Student: The target is a DUF6957 domain-containing protein from Pseudomonadaceae: MKDLNAVTEMLYGPGEPMSGSLMTNEEALVFAHEHLRREQFCLVRGWIWLDLDVTDAQRAVLAKTRRQPVMIYAHTVVYDSARRWDAGDFVRTSPLHRFDEGFLFKTYNTTYVLLGDGVRKRVALETIGRIF
The starting minibinder is: QSRNFEGLTPAERRKENFLTAMMIYLIIEGDEPDVPQVSIYGFFDFEEFENSPEFQRFTPEGQKQLRKFMAEVEKIEDVDEDLALEILAEVIQQ

Predicted complex (target, then binder):
């Protein structure tokens, strides 16, 4: 059974403040087209850094595929280079592969440019699964 | 946390295995695009999902990987999150 209160707390509850890039949307587009041109990228705002509450064994299994137990949920897509989402849509990423420059959240498929301030939270795997 | 499989009928157990495996797959591999907007909770098993419009939204490569993963899942009587992760990691590395 899903716990709807946990999803609500994940999406709208408090978290630790976390800073992203101060670039404007226009600056971020220029940046991405210049530095991420060979990658799929997605500019996001209102993002939540989700530390997945995993055991050491689960962490080791994720590491076999070069993934870290972290995901982003972002309330607002600003721009998606692959046109997978419209502006204003929300997005949930797959687990982190690499985090660069303090604002480039890289999965195996997409670089998410974290614009502005966000929050950081710890969440259970089951809670993430409920938003599918 | 491990799921409690005690007291489940074979059909309920099959559905729980399917849902657990699919949840793990979508969390880990739902990354092209990063958030495929699929609902899995209305399906009884992978055979039903595989024949659905939802499955058609996966790329051919994604369909192949998911079939490979679910074939391994179906060999196992009880699949919890830990085991699903282990199976998926092995499939990805192939």
């Amino acid at each position: 059974m899903k716990d709807l209160n946990a999803v609500t707390e994940m999406l709208y509850g408090p978290g630790e403040p976390m800073s992203g890039s101060l670039m404007t949307n226009e600056e971020a587009l220029v940046f991405a087209h210049e530095h991420l041109r060979r990658e799929q990228f997605c500019l996001v705002r209102g993002w939540i850094w989700l530390d997945l509450d995993v055991t050491d064994a689960q962490r080791a299994v994720l590491a076999k595929t070069r993934r870290q137990p972290v995901m982003i949920y972002a309330h607002t897509v600003v721009y998606d280079s692959a046109r997978r989402w419209d502006a204003g849509d929300f997005v949930r990423t797959s687990p982190l592969h690499r985090f660069d420059e303090g604002f480039l959240f890289k999965t195996y498929n997409t670089t998410y440019v974290l614009l502005g301030d966000g929050v950081r939270k710890r969440v259970a795997l089951e809670t993430i699964g409920r938003i599918f | 946390q491990s799921r409690n499989f005690e007291g489940l009928t074979p059909a309920e157990r099959r559905k729980e295995n399917f849902l657990t495996a699919m949840m793990i797959y979508l969390i880990i591999e739902g990354d092209e695009p990063d958030v495929p907007q699929v609902s899995i909770y209305g399906f009884f098993d992978f055979e039903e999902f595989e024949n659905s419009p939802e499955f058609q939204r996966f790329t051919p490569e994604g369909q192949k990987q998911l079939r490979k993963f679910m074939a391994e899942v179906e060999k196992i009587e009880d699949v919890d999150e830990d085991l699903a992760l282990e199976i998926l990691a092995e499939v990805i590395q192939q």

Tutor: The structures and binding effects are all predictions, so they may be mistaken.

Student: Would you keep the binder mutant with I27Q and L85V, or drop it?

Tutor: Drop it; predicted binding suffers greatly. In the starting design, our template, I27 in helix 1 nestles against the target's M71, L125, I128 and F132, while L85 in helix 5 meets target Q58, V61 and L62. The mutant cannot be placed reliably. Polar glutamine and shorter valine may both weaken hydrophobic packing, but their effects can't be separated.

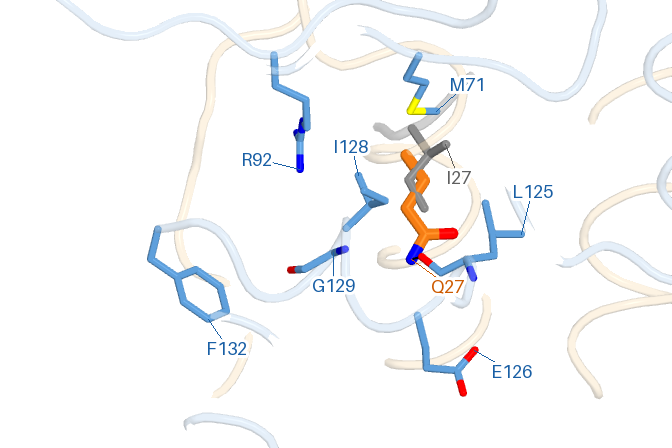
I27Q near target M71, L125, I128 and F132, with the old side chain gray, the new one orange and target residues blue. Here and below, any dashes link polar atoms that lie close in one sampled model; a bond that most other predictions lack is treated as absent in the text.

Student: Does P33A help or hurt?

Tutor: It is predicted to help, and joins the template. The loop proline only grazes target R84, whereas alanine rests against it. Binder E32 gains hydrogen bonds to target S94, while binder D31 loses its bonds to target S94 and T107. Removing proline may let the loop settle differently.

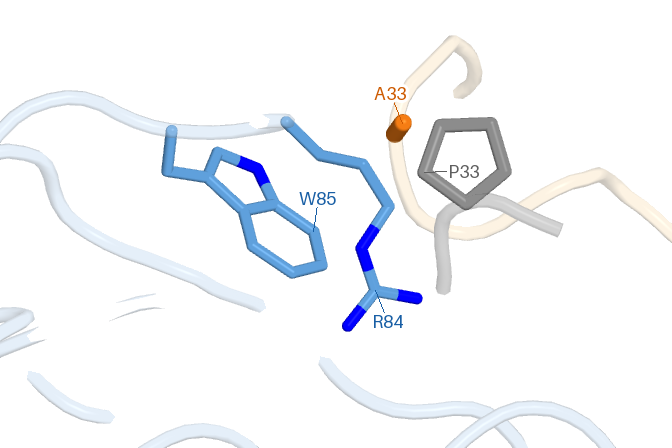
P33A beside target R84 and W85.

Student: Is the E32S mutant expected to bind less well than the template?

Tutor: No, better binding is expected, so it carries forward. Glutamate hydrogen-bonds to target S94, T107 and Y112; serine merely brushes target N109. However, binder D31 gains packing against target T93 and backbone-mediated hydrogen bonds with target R84 and S94. The neighbouring acids may compete for one site, which serine leaves to D31.

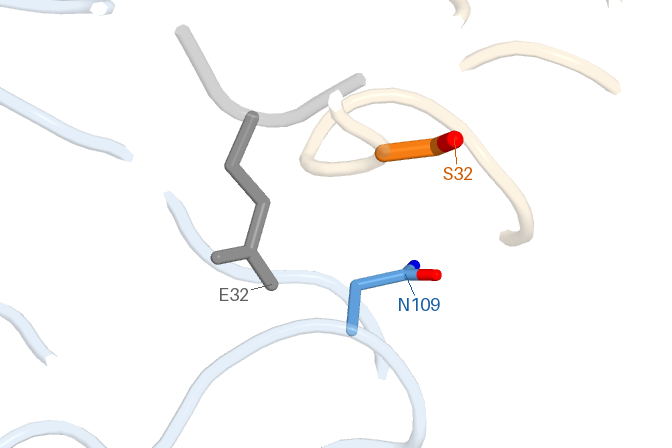
E32S near target N109, with the old binder overlaid on the new pose.

Student: What happens to binding with F44E?

Tutor: It probably improves, and the template takes this mutation too. Neither residue at this loop position holds a lasting contact with the target. Binder Q93 gains packing against target T65, but the contacts don't really explain the improvement.

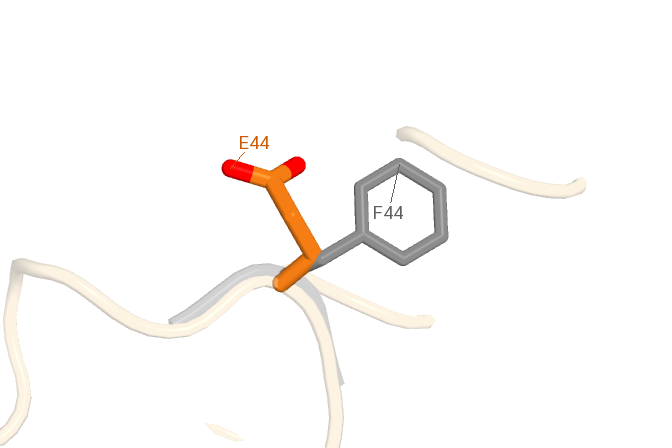
F44E, with no target residue close enough to show.

Student: Evaluate L85F: better binder, worse binder, or equivalent?

Tutor: About equivalent in the predictions, so leucine stays. Phenylalanine keeps the contacts with target Q58, V61 and L62 and reaches L125 as well, while binder Q93 slips off target T65. This patch seems to accept a larger hydrophobic group without rewarding it.

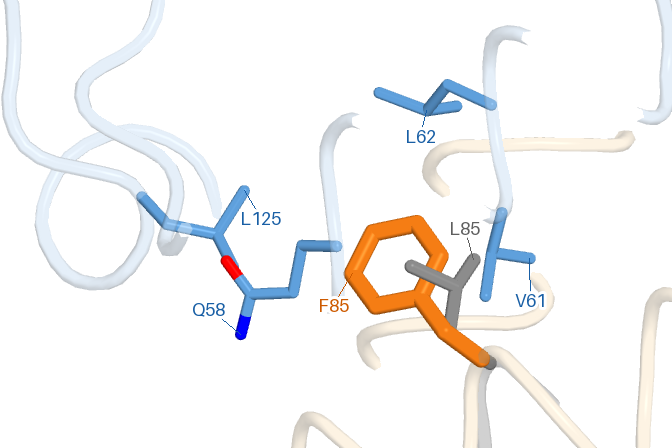
L85F among target Q58, V61, L62 and L125.

Student: I only have budget for mutants that improve binding. Does E29D with Q93L qualify?

Tutor: It qualifies; computed binding goes up, and both enter the template. Binder E29 only skims target R67 and N109, whereas the shorter aspartate hydrogen-bonds to N109. Leucine, like the glutamine before it, lies against target T65, now joined by binder I92. The new bond or the more hydrophobic packing could be responsible.

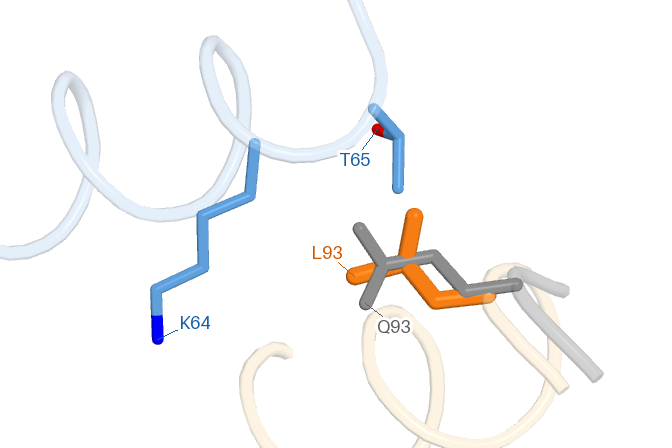
Q93L beside target K64 and T65.

Student: Would you keep Q37P or drop it?

Tutor: Drop it; modelled binding suffers badly. The loop glutamine leans on target W85, but proline gives that up and hardly reaches target F132. Its constrained backbone may also distort the loop.

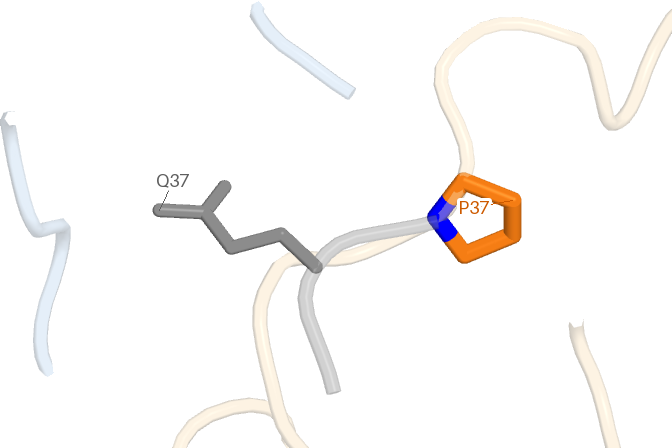
Q37P, with the old binder overlaid on the new pose.

Student: Does I28M help or hurt?

Tutor: Neither, by prediction, so the template keeps isoleucine. Both side chains sit against target R67 and P95. Methionine also reaches target L62, but an additional contact need not bring a benefit.

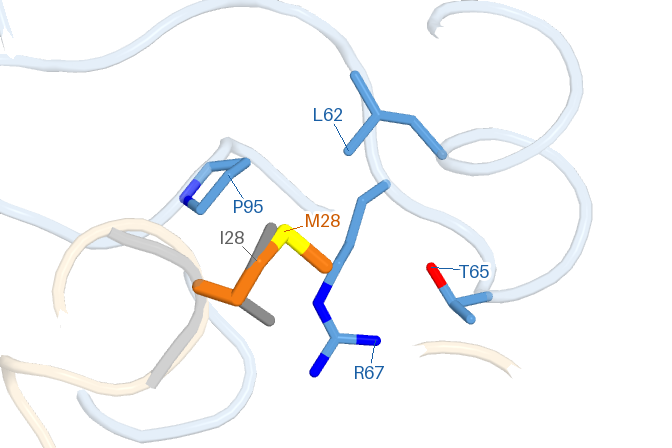
I28M near target L62, R67 and P95.

Student: Is weaker binding expected from I27Y with S32N?

Tutor: Yes, much weaker binding is predicted. Tyrosine retains target L125, I128 and F132, but trades M71 for L52 and P95. Asparagine makes fuller contact with target N109 than serine does. I suspect the bulky ring and its hydroxyl fit the hydrophobic patch poorly, though S32N could contribute.

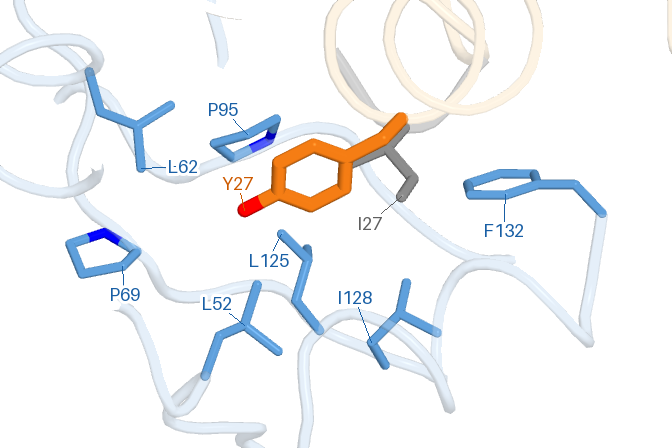
I27Y among target L52, P95, L125, I128 and F132.

Student: What happens when the binder carries D82N and L85K?

Tutor: Binding probably deteriorates sharply. Binder position 82 loses its hydrogen bond to target Q58, and lysine keeps only target V61 of leucine's partners. A charge plausibly suits that largely hydrophobic surface poorly, but either mutation could be costly.

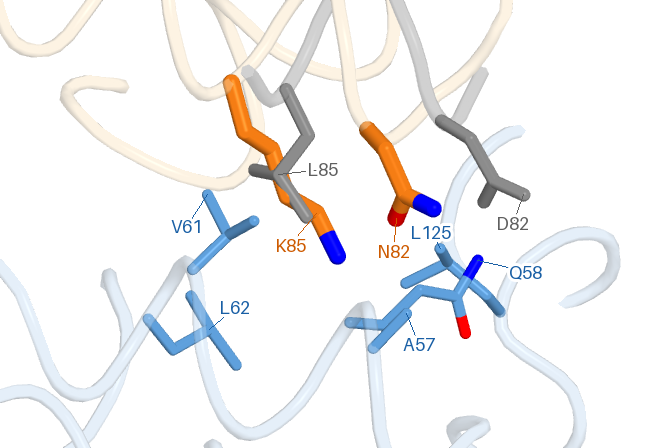
L85K and D82N near target Q58, V61 and L62.

Student: Evaluate E81K with E86F: better, worse, or equivalent?

Tutor: A worse binder, as modelled. Binder E86 lies against target V61 and forms a salt bridge with target K64; phenylalanine cannot form that bridge and scarcely meets V61. Binder position 81 only grazes target E126 with either charge, so the lost bridge seems the likelier cause.

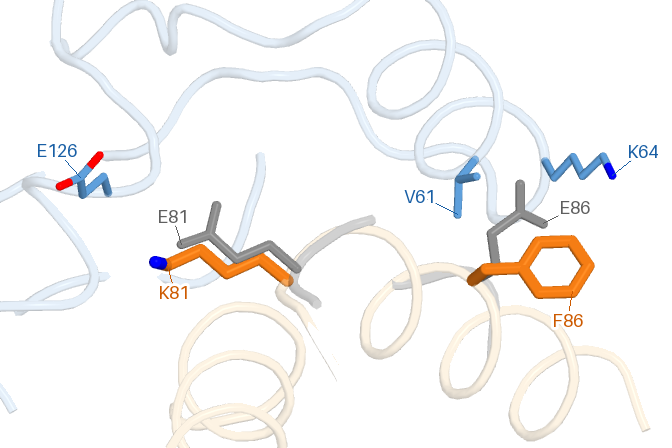
E86F and E81K near target V61, K64 and E126.

Student: Does D31K qualify for my improvements-only budget?

Tutor: It doesn't; predicted binding falls steeply. The template's D31 tucks against target W85 and T93 and hydrogen-bonds to target S94, T107, N109 and Y112. Lysine keeps just a glancing contact with N109. That cluster of hydrogen-bond donors appears suited to a short carboxylate, which a long, positive side chain cannot replace.

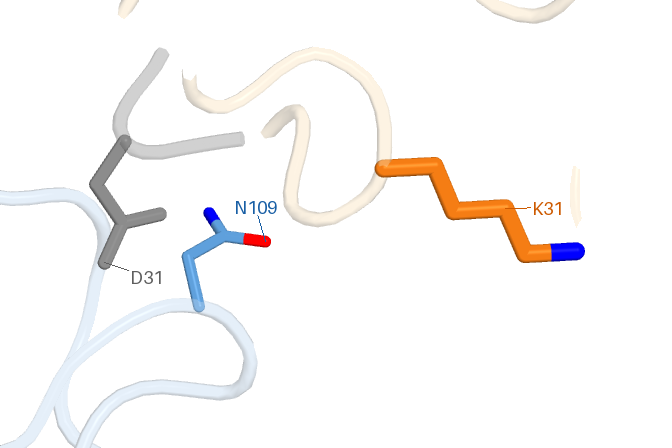
D31K near target N109, with the old binder overlaid on the new pose.

Student: Would you keep or drop S32E with E81V?

Tutor: Drop it; binding is expected to suffer. Unlike serine, glutamate bonds to target S94, T107, N109 and Y112, but the pose shifts and binder D31 loses its backbone hydrogen bond with target R84. Binder position 81 stays peripheral, moving from target E126 toward Q58 and L125. This fits competition between the loop's acids, although E81V may matter too.

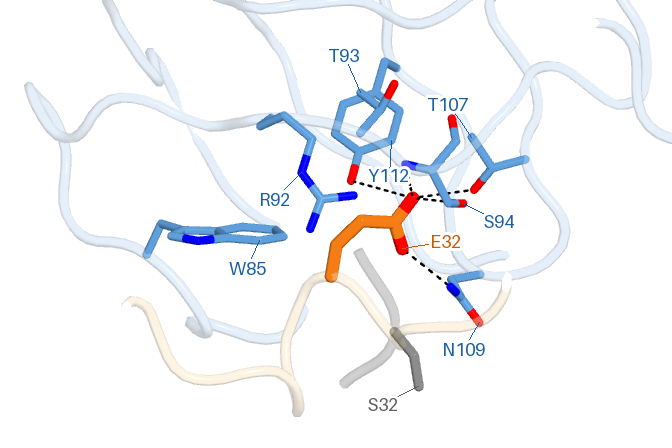
S32E near target S94, T107, N109 and Y112, with the old binder overlaid on the new pose.

Student: Does E90S help or hurt?

Tutor: Neither; computed binding is about level. Glutamate makes only passing contact with target K64 and serine has no stable partner, so there seems little to lose.

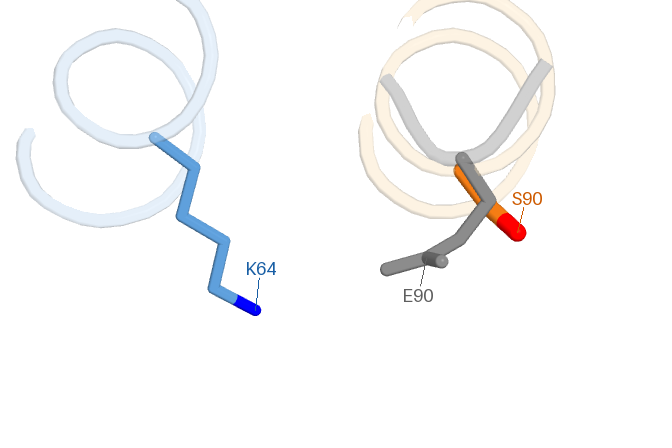
E90S near target K64.

Student: Is the mutant with D31L and S32E expected to bind less well than the template?

Tutor: Yes, far weaker binding is predicted. Leucine forfeits aspartate's hydrogen bonds and only skims target W85, R92 and T93. Glutamate meets target N109 more fully than serine, but doesn't take over the vacated bonds. The site apparently needs aspartate's polarity, though both mutations may carry a cost.

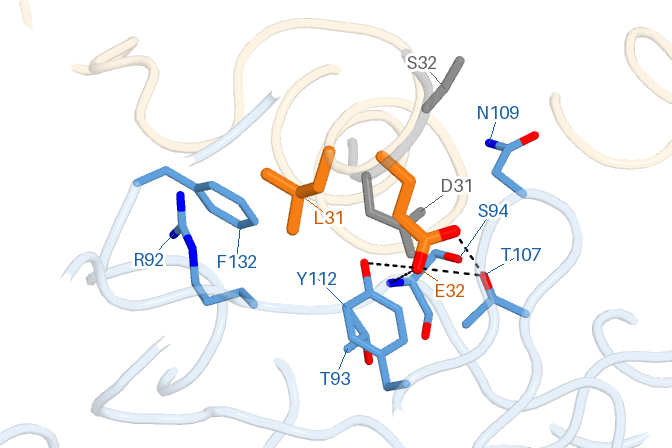
D31L and S32E near target T93, S94, N109 and Y112.

Student: What happens to binding with Y41L and I92Q?

Tutor: It probably deteriorates. Binder Y41 lightly touches target G129 and F132, while leucine holds no contact. Glutamine exchanges isoleucine's packing against target T65 for a hydrogen bond to target R67, which also forms a salt bridge with binder D29. These polar gains seem not to repay the losses, whichever mutation matters more.

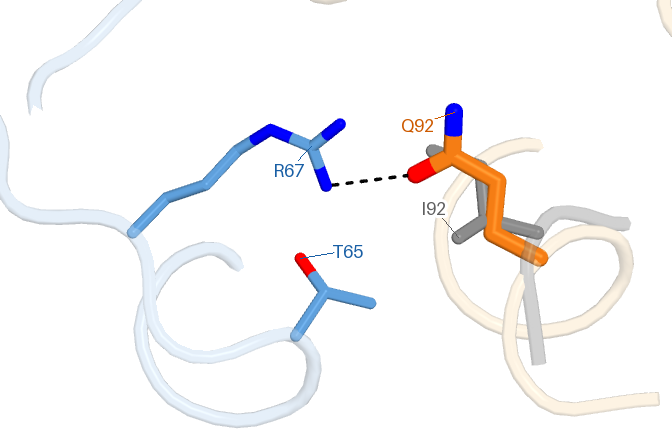
I92Q beside target T65 and R67.

Student: Evaluate I24N with D31K: better, worse, or equivalent?

Tutor: Far worse in the predictions, with no dependable bound arrangement. In the template, I24 only brushes target L125, whereas D31 fills the polar site around target S94. D31K is heavily penalized alone and could suffice here; the effect of I24N remains unclear.

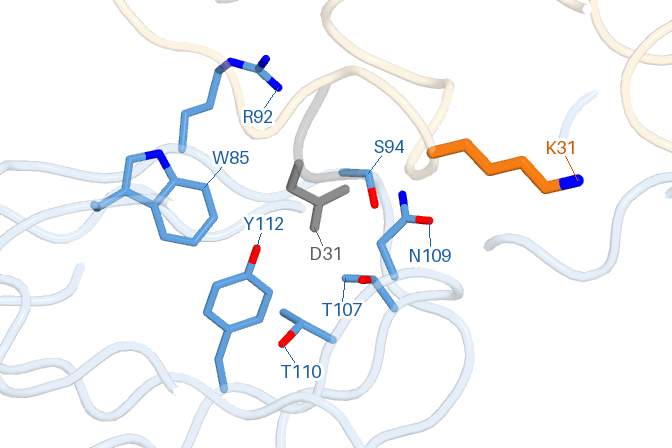
D31K near target S94, T107, N109 and Y112, with the mutant overlaid on the template's pose.

Student: Which design comes out best overall?

Tutor: The template carrying E29D, E32S, P33A, F44E and Q93L. It is predicted to bind far better than the start, with a confidently modelled interface: QSRNFEGLTPAERRKENFLTAMMIYLIIDGDSADVPQVSIYGFEDFEEFENSPEFQRFTPEGQKQLRKFMAEVEKIEDVDEDLALEILAEVILQ

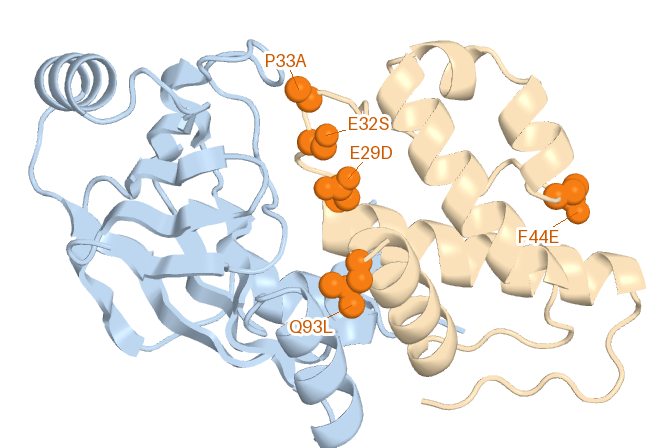
The final complex, with the target pale blue, the binder pale orange and side chains that differ from the start as orange spheres.

Student: What does this target want from a binder?

Tutor: The predictions favor a polar anchor supported by hydrophobic packing. The anchor is binder D31, bonded to target S94, T107, N109 and Y112. In its loop, they prefer serine at 32, alanine at 33 and glutamine at 37, the last against target W85.

In helix 1, they favor I27 against target M71, L125, I128 and F132, with isoleucine or methionine at 28. In helix 5, they favor leucine or phenylalanine at 85 against target V61 and L62. Combined mutations give less certain support to binder D29, D82 and E86, paired with target N109, Q58 and K64 respectively, and to hydrophobic binder residues at 92 and 93 beside target T65. Binder E44 is preferred for unclear reasons.

In the binder, they argue against lysine at 31, a neighbouring glutamate at 32, and proline at 33 or 37. More tentatively, they disfavor leucine at 31, glutamine or tyrosine at 27, and valine or lysine at 85.